The surface in question lies on the probable thiol:disulfide interchange protein DsbC from Moraxella, where stretches of helix meet neighbouring loops. The binder is a 64-residue miniprotein, and each variant of it is made from, and compared with, the running best. Every structure and binding outcome described here is a computational prediction, and none comes from an assay.

Target sequence: MFKKLLCCSLLLCASVAYADRLWQSLNLKNSLVFKKGRGEQQAAMITDINCGYCRMLEKELDQIDNVTIYKFLTPLQGGYSQSVSIWCAANRNSAYVRSTQLQEAPKVASCSNPISSNLAWFYKKQLVGTPALIKPNGEIKYGHATKEEIKQWLKSR

Starting binder sequence: MKEREEELRKELYSFFKENREDLKPGSIPTLHYDQPKGQEILKKYNASPEEFFKYLMLYKDKYQ

A model of the two together, with the target as the first chain:
């Protein structure tokens, strides 16, 4: 009983420590910043422009106000060069929106970029897929969610 | 530096080719990072995780 309780406590402590370190481990300078309204609620999105569920989630996120979303290009499905081109575009937010909403190929561009660092971070933090939404408290929501589910999730602490 | 990068890429691409069934569209390819052969290549070239994942995703782009 003591060893089982200690193991359960260690798992719970590890989960909390992992959650606290997850948000703090994000390098927000490596993100595309999408602020809507006053942007008081914060989330990070691990996104892949070639992932269908990421495109579905974008349609739900577009309907949410008062949020700042830090979007990390993480090309797990391929399109590494496409993600570099988006980052290196003159207006990277516009290039992202065109690529996800219109499935428009980005104009080829190259520059110093964080794409490989985003991929390494994804691995180091043992994330399991895209899309992933992350709150400052370290909670992760994977996959598709409706705008109502996302709104409620953003309000909970 | 350029010669090292080309040699690293060639060895990684050979490793990825051996495991291409796991690199199909929809797969999560990051699990190959821990394989001993991949780690041996990284040690040989003193290569970073960033270099591994860069070349992995570039390789995957060719074989979608």
């Amino acid at each position: 009983m003591f060893k089982k309780l200690l193991c359960c406590s260690l798992l719970l402590c590890a989960s909390v420590a992992y959650a606290d370190r997850l948000w703090q481990s994000l390098n927000l300078k490596n993100s595309l910043v999408f602020k809507k309204g006053r942007g008081e609620q914060q989330a990070a999105m691990i996104t892949d422009i070639n992932c269908g569920y990421c495109r579905m989630l974008e349609k739900e996120l577009d309907q949410i106000d008062n949020v700042t979303i830090y979007k990390f290009l993480t090309p797990l499905q391929g399109g590494y060069s496409q993600s570099v081109s988006i980052w290196c575009a003159a207006n990277r937010n516009s290039a992202y929106v065109r690529s996800t909403q219109l499935q428009e190929a980005p104009k080829v561009a190259s520059c110093s970029n964080p794409i490989s660092s985003n991929l390494a971070w994804f691995y180091k933090k043992q994330l399991v897929g895209t899309p992933a939404l992350i709150k400052p408290n370290g909670e992760i929501k994977y996959g598709h969610a409706t705008k109502e589910e996302i709104k409620q999730w953003l309000k909970s602490r | 530096m350029k010669e090292r990068e080309e040699e690293l890429r060639k060895e990684l691409y050979s490793f990825f080719k051996e495991n291409r069934e796991d690199l199909k569209p929809g797969s999560i390819p990051t699990l190959h990072y821990d394989q001993p052969k991949g780690q041996e290549i990284l040690k040989k070239y003193n290569a970073s995780p960033e270099e591994f994942f860069k070349y992995l995703m570039l390789y995957k782009d060719k074989y979608q």

## Variant 1: T30G, Y33F and D61E

These changes alter the binder's loop residues Thr30 and Tyr33, along with Asp61 in its third helix. The starting design cannot be placed reliably on the target, so none has known contacts. If we introduce all three, predicted binding stays about level. The placement remains uncertain, and the starting design stays the running best.

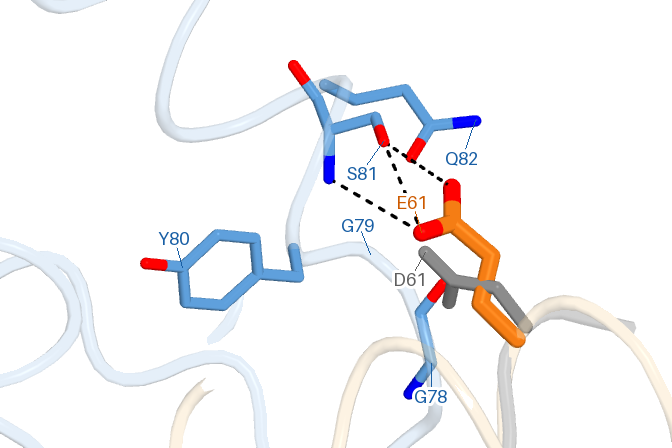
D61E near target residues Gly78 to Gln82, with the old side chain in gray, the new one in orange and the target's residues in blue. Here and below, any dashes link polar atoms that lie close in one sampled model; only those that persist from model to model count as bonds in the text.

## Variant 2: Y33K

Y33K exchanges an aromatic loop residue, with no established partner, for a flexible cation. Predicted binding deteriorates versus the running best. The variant has no dependable pose either, so contacts cannot explain the loss.

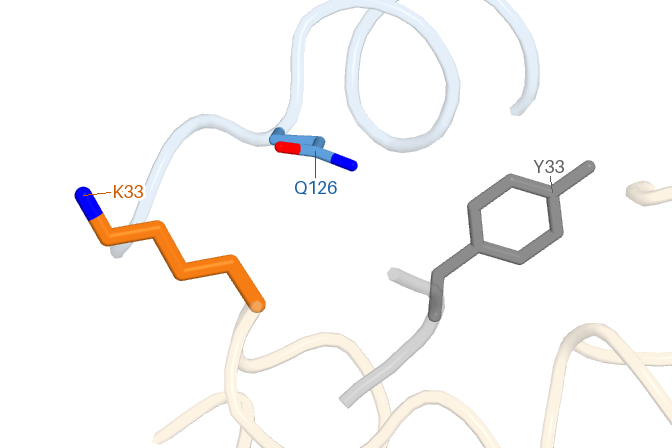
Y33K near the target's Gln126, with the old binder laid onto the new pose.

## Variant 3: K54F

The binder's Lys54, in the third helix, has no assignable contacts. In our computational screen, K54F is predicted to weaken binding. Adding an aromatic ring here does not settle the binder on the target.

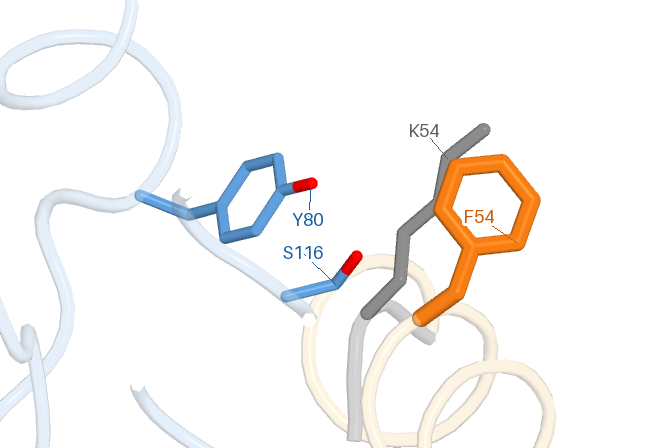
K54F with the target's Tyr80 and Ser116.

## Variant 4: D34N

D34N neutralizes a binder loop aspartate whose partners are unknown. With this change, modelled binding comes out weaker than for the running best. The charge may matter to the loop, but no reliable structure supports that idea.

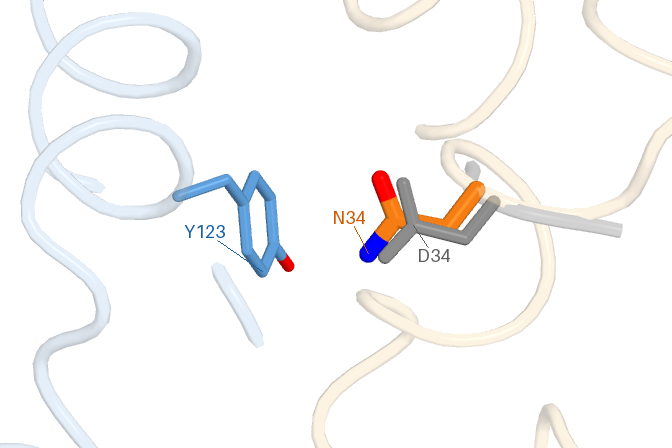
D34N with the target's Tyr123.

## Variant 5: I28A

The binder's Ile28 is a branched loop residue, as yet unplaced against the target. If we introduce I28A, we see looser predicted binding. The pose is still unresolved, though the loss of nonpolar surface is a plausible cause.

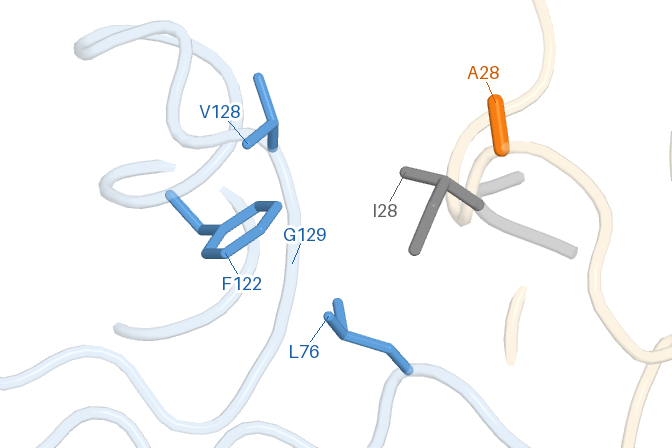
I28A with the target's Leu76, Phe122, Val128 and Gly129.

## Variant 6: E50D

E50D shortens an acidic residue of the binder's third helix, again without known contacts. Computed binding falls below the running best. No trustworthy interface emerges, but aspartate's shorter reach or poorer helix propensity could contribute.

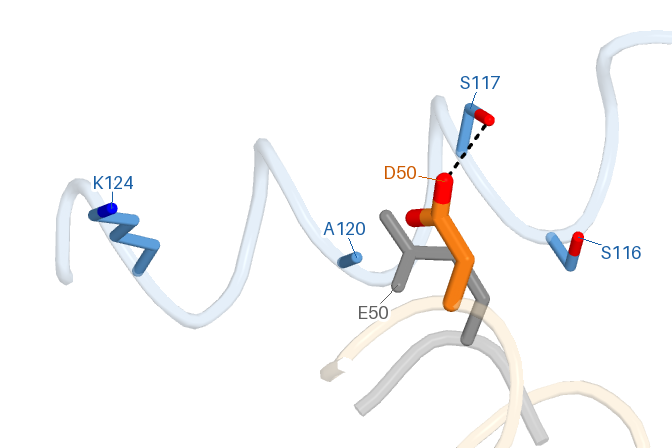
E50D with the target's Ser116, Ser117, Ala120 and Lys124.

## Variant 7: F53N

The binder's Phe53 lies one helical turn further on, with no defined partner. In our screen, F53N is predicted to weaken binding. The binder remains unplaced, so we can only suspect that a small amide is a poor substitute for the ring.

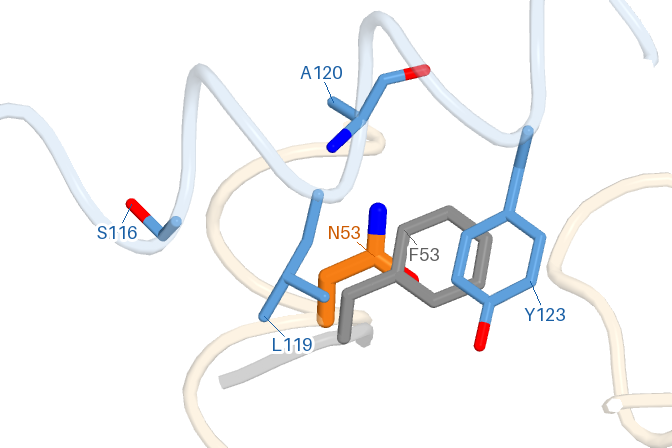
F53N with the target's Ser116, Leu119, Ala120 and Tyr123.

## Variant 8: D34P, E50D and D61R

Three acidic binder residues change together, one in the loop and two in the third helix, none with established contacts. With these changes, predicted binding comes out weaker. E50D is unfavorable alone, but without a credible pose the other two cannot be judged.

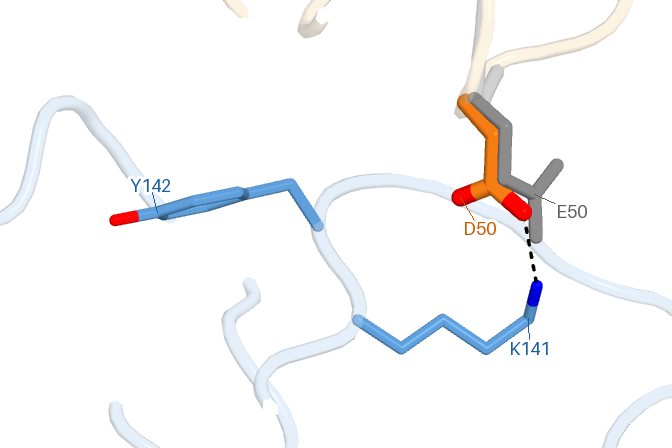
E50D near the target's Lys141 and Tyr142, with the old binder laid onto the new pose.

## Variant 9: Q64R

Gln64 is the binder's C-terminal residue and has no known partner. If we introduce Q64R, predicted binding holds roughly steady. The added charge leaves the placement unsettled, and the change is not kept.

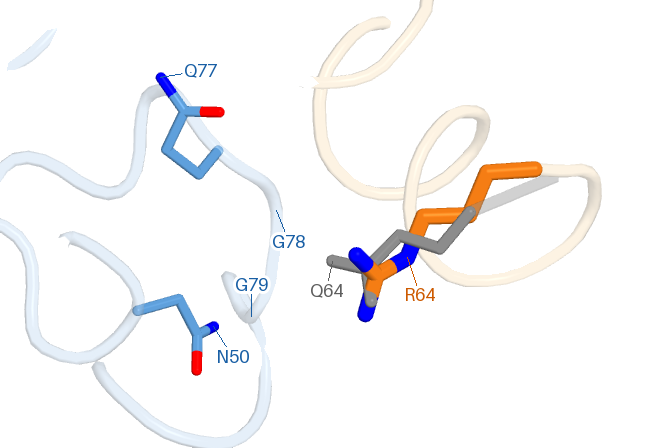
Q64R with the target's Asn50, Gln77, Gly78 and Gly79.

## Variant 10: D61L

D61L replaces a carboxylate in the binder's third helix, its contacts undetermined, with a nonpolar group. Predicted binding deteriorates versus the running best. Leucine cannot form side-chain hydrogen bonds, although the uncertain pose leaves the cause open.

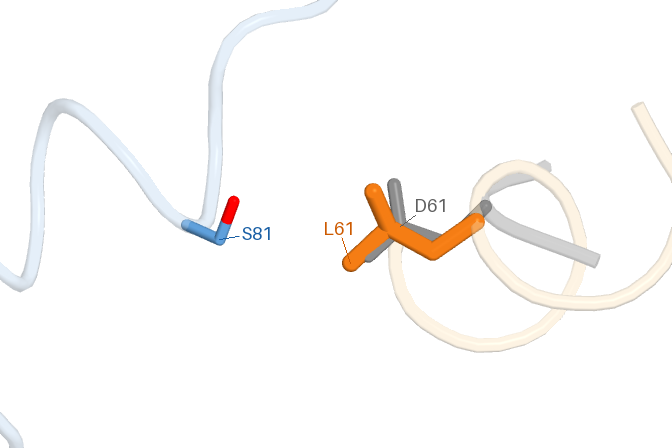
D61L near the target's Ser81, with the old binder laid onto the new pose.

## Variant 11: M57F

The binder's Met57, also in the third helix, has no contacts that can be trusted. In our computational screen, M57F is predicted to strengthen binding greatly. The binder now adopts a well-defined pose, with Phe57 resting against the target's Leu76 and Leu119. A rigid ring probably fills the space between these leucines better than flexible methionine does, supplying a hydrophobic anchor. This variant becomes the running best.

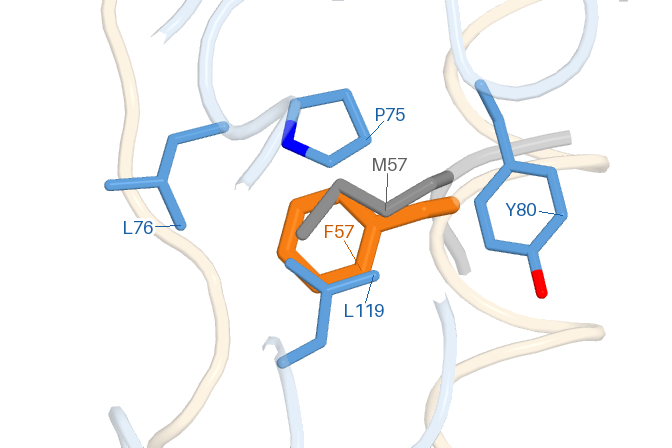
M57F with the target's Pro75, Leu76, Tyr80 and Leu119.

## Variant 12: K54E

K54E reverses the charge of the binder's Lys54, which now lies against the target's Tyr80. With this change, predicted binding comes out far stronger than for the running best, and Glu54 is carried forward.

Glu54 still leans on Tyr80, but the surrounding interface rearranges. The binder's Phe57 gains contact with Tyr80, its Pro29 backbone hydrogen-bonds to the target's Tyr123, and its His32 meets that same ring. The binder's Thr30 and Tyr33 leave Tyr123, and the backbone of its Gly26 loses a hydrogen bond to the target's Gln77. The benefit may come from this reseating, though the contacts do not show why a negative charge promotes it.

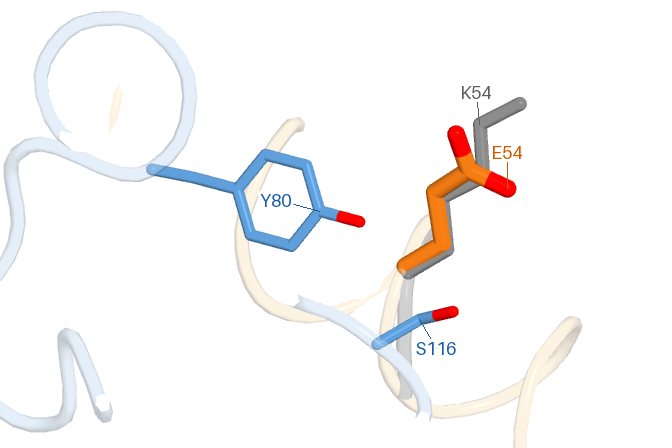
K54E with the target's Tyr80 and Ser116.

## Variant 13: D34E

The binder's Asp34 makes no persistent contact with the target. If we introduce D34E, we see much looser predicted binding. The well-defined pose disappears, which direct contacts cannot explain. The extra methylene may disturb the loop's conformation in this sequence context.

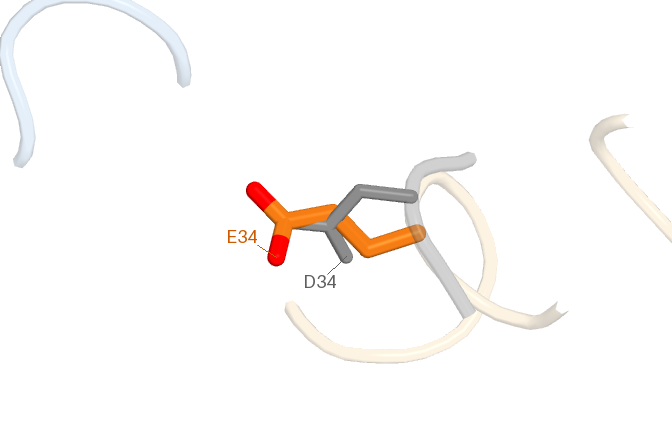
D34E, with no target residue close enough to be drawn.

## Variant 14: P29I, E54K and D61E

These changes affect three binder residues at the interface. Pro29 hydrogen-bonds through its backbone to the target's Tyr123, and Glu54 touches Tyr80. Asp61 sits against the target's Gly78 and Gly79 and hydrogen-bonds to the backbone of Gly79 and Tyr80. Predicted binding deteriorates sharply versus the running best.

Ile29 has no lasting contact, Lys54 stays on Tyr80, and Glu61 shifts its hydrogen bonds to the Tyr80 backbone and Ser81. The binder's Ile28 leaves the target's Leu76, while His32 and Phe57 lose Tyr123, which binder residues Tyr33 and Asp34 engage instead. Undoing K54E probably contributes, but the three effects cannot be separated.

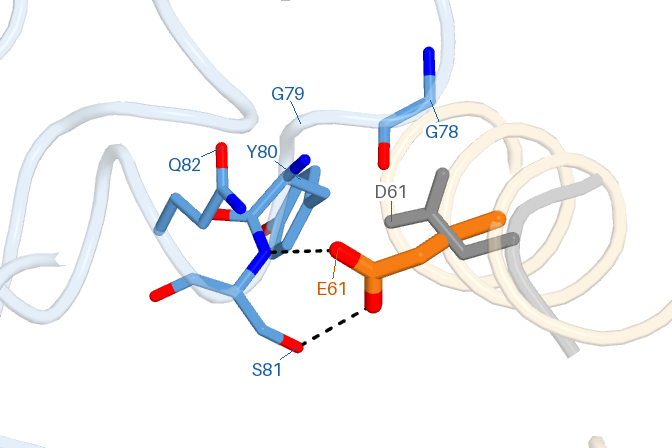
D61E with target residues Gly78 to Gln82.

## Variant 15: P29I, F57E and L58E

Here the binder's Pro29, with its backbone bond to Tyr123, changes alongside two helix residues. Phe57 contacts the target's Pro75, Leu76, Tyr80, Leu119 and Tyr123, and Leu58 touches Tyr80. In our screen, the combination is predicted to weaken binding severely. No reliable pose survives. Burying carboxylates against a largely nonpolar surface would be costly, which is a likely explanation, although P29I may share the responsibility.

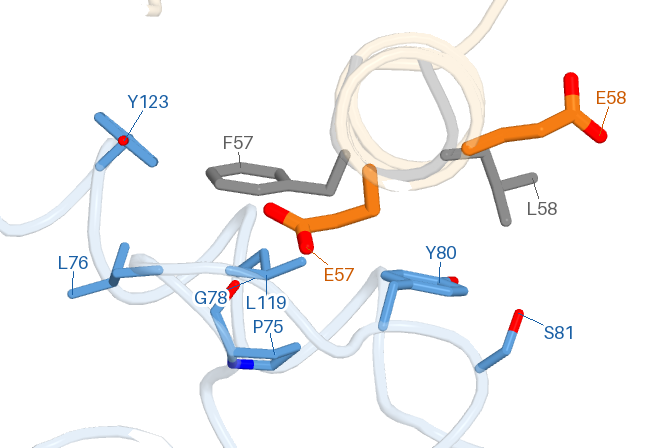
F57E and L58E with the target's Pro75, Leu76, Tyr80, Leu119 and Tyr123, the variant being laid onto the earlier design's pose.

## Variant 16: L31I, D34E and L42A

The binder's Leu31 and Asp34 lie in the loop and Leu42 in the second helix, and none touches the target consistently. With all three changes, modelled binding comes out stronger, and the set is carried forward.

Ile31 only grazes the target's Tyr123, while Glu34 and Ala42 make no regular contact. The binder's His32 gains a hydrogen bond to the Tyr123 backbone, and its Phe53 loses contact with Leu119. An indirect adjustment of the loop seems plausible, but no single change can be credited. D34E was strongly unfavorable alone, so its effect appears to depend on the accompanying changes.

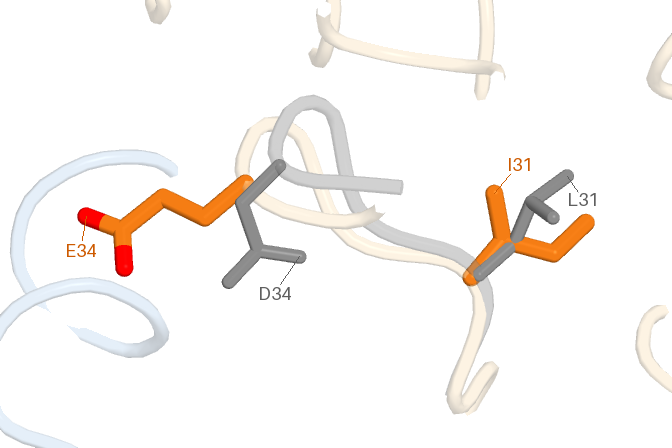
L31I and D34E, with no target residue close enough to be drawn.

## Variant 17: H32F

The binder's His32 lies against the target's Tyr123 and hydrogen-bonds to its backbone. If we introduce H32F, predicted binding becomes far looser.

Phe32 keeps no steady hold on the target, and the binder's Pro29 and Phe57 also lose Tyr123. Its Thr30 and Tyr33 return to that ring and Gly26 bonds again to the target's Gln77, recalling the arrangement before K54E. Histidine's smaller, polar ring apparently supports the more favorable loop position in a way that phenylalanine cannot.

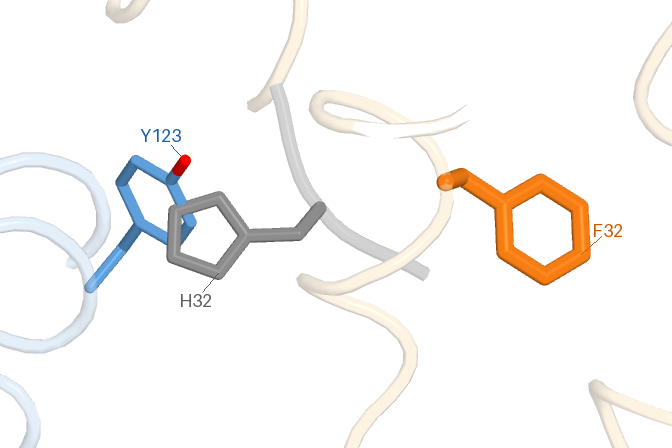
H32F with the target's Tyr123.

## Variant 18: F53Y

F53Y adds a hydroxyl to a ring in the binder's third helix that touches the target's Ala120 and Tyr123. Predicted binding improves over the running best, and the change is kept.

Tyr53 retains both contacts and also reaches the target's Leu119, although the binder's His32 loses its hydrogen bond to the Tyr123 backbone. The hydroxyl has no identified bonding partner, so the gain may reflect a closer fit along the target helix. The lost bond also suggests that it is not the whole explanation for the H32F result.

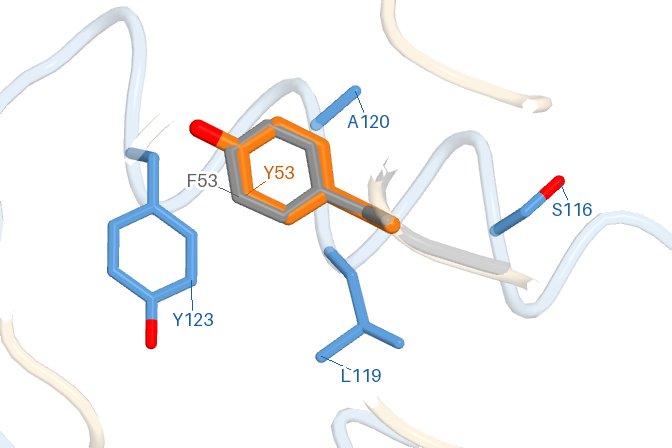
F53Y with the target's Ser116, Leu119, Ala120 and Tyr123.

## The resulting design

Variant 18 is the best design overall, carrying L31I, D34E, L42A, F53Y, K54E and M57F. It has a confidently modelled interface and is predicted to bind far better than the starting design.

Final binder sequence: MKEREEELRKELYSFFKENREDLKPGSIPTIHYEQPKGQEIAKKYNASPEEFYEYLFLYKDKYQ

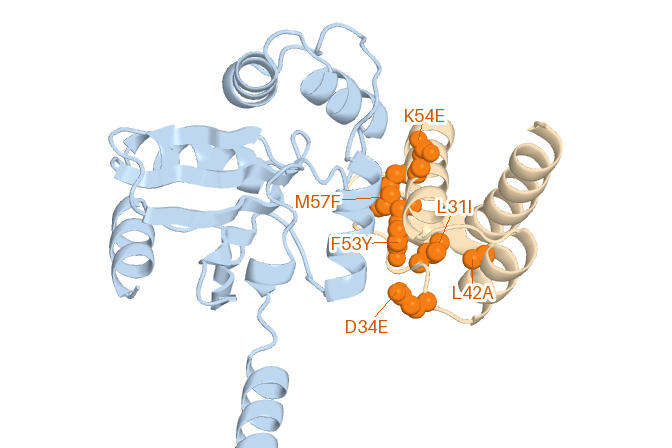
The whole final complex, with the target in pale blue, the binder in pale orange and the side chains that differ from the start as orange spheres.

## What this target wants from a binder

The predictions favor a helix that presents two aromatic rings to the target's nonpolar surface. The binder's Phe57 is the central anchor, touching Pro75, Leu76, Tyr80, Leu119 and Tyr123, while its Tyr53 covers Leu119, Ala120 and Tyr123. Beside them, the binder's Leu58 and Glu54 meet the target's Tyr80. At position 54, glutamate is favored over lysine, and phenylalanine fares poorly in the starting background.

Polar side chains suit the margins. The binder's Asp61 hydrogen-bonds to the target backbone at Gly79 and Tyr80, its Lys60 lies against Gln77, and its Glu50 rests on Ser116 and Ser117. From the binder loop, Ile28 supplies nonpolar contact with Leu76 and the Pro29 backbone bonds to Tyr123. Histidine is preferred to phenylalanine at position 32.

The predictions argue against shrinking the binder's residues 28, 50 or 53 and against leucine at 61, although these results come from designs with uncertain poses. They also disfavor acids at 57 and 58, tested only together and with P29I. Finally, even conservative loop changes away from the target can shift predicted binding greatly, so each is best judged in the sequence that will carry it.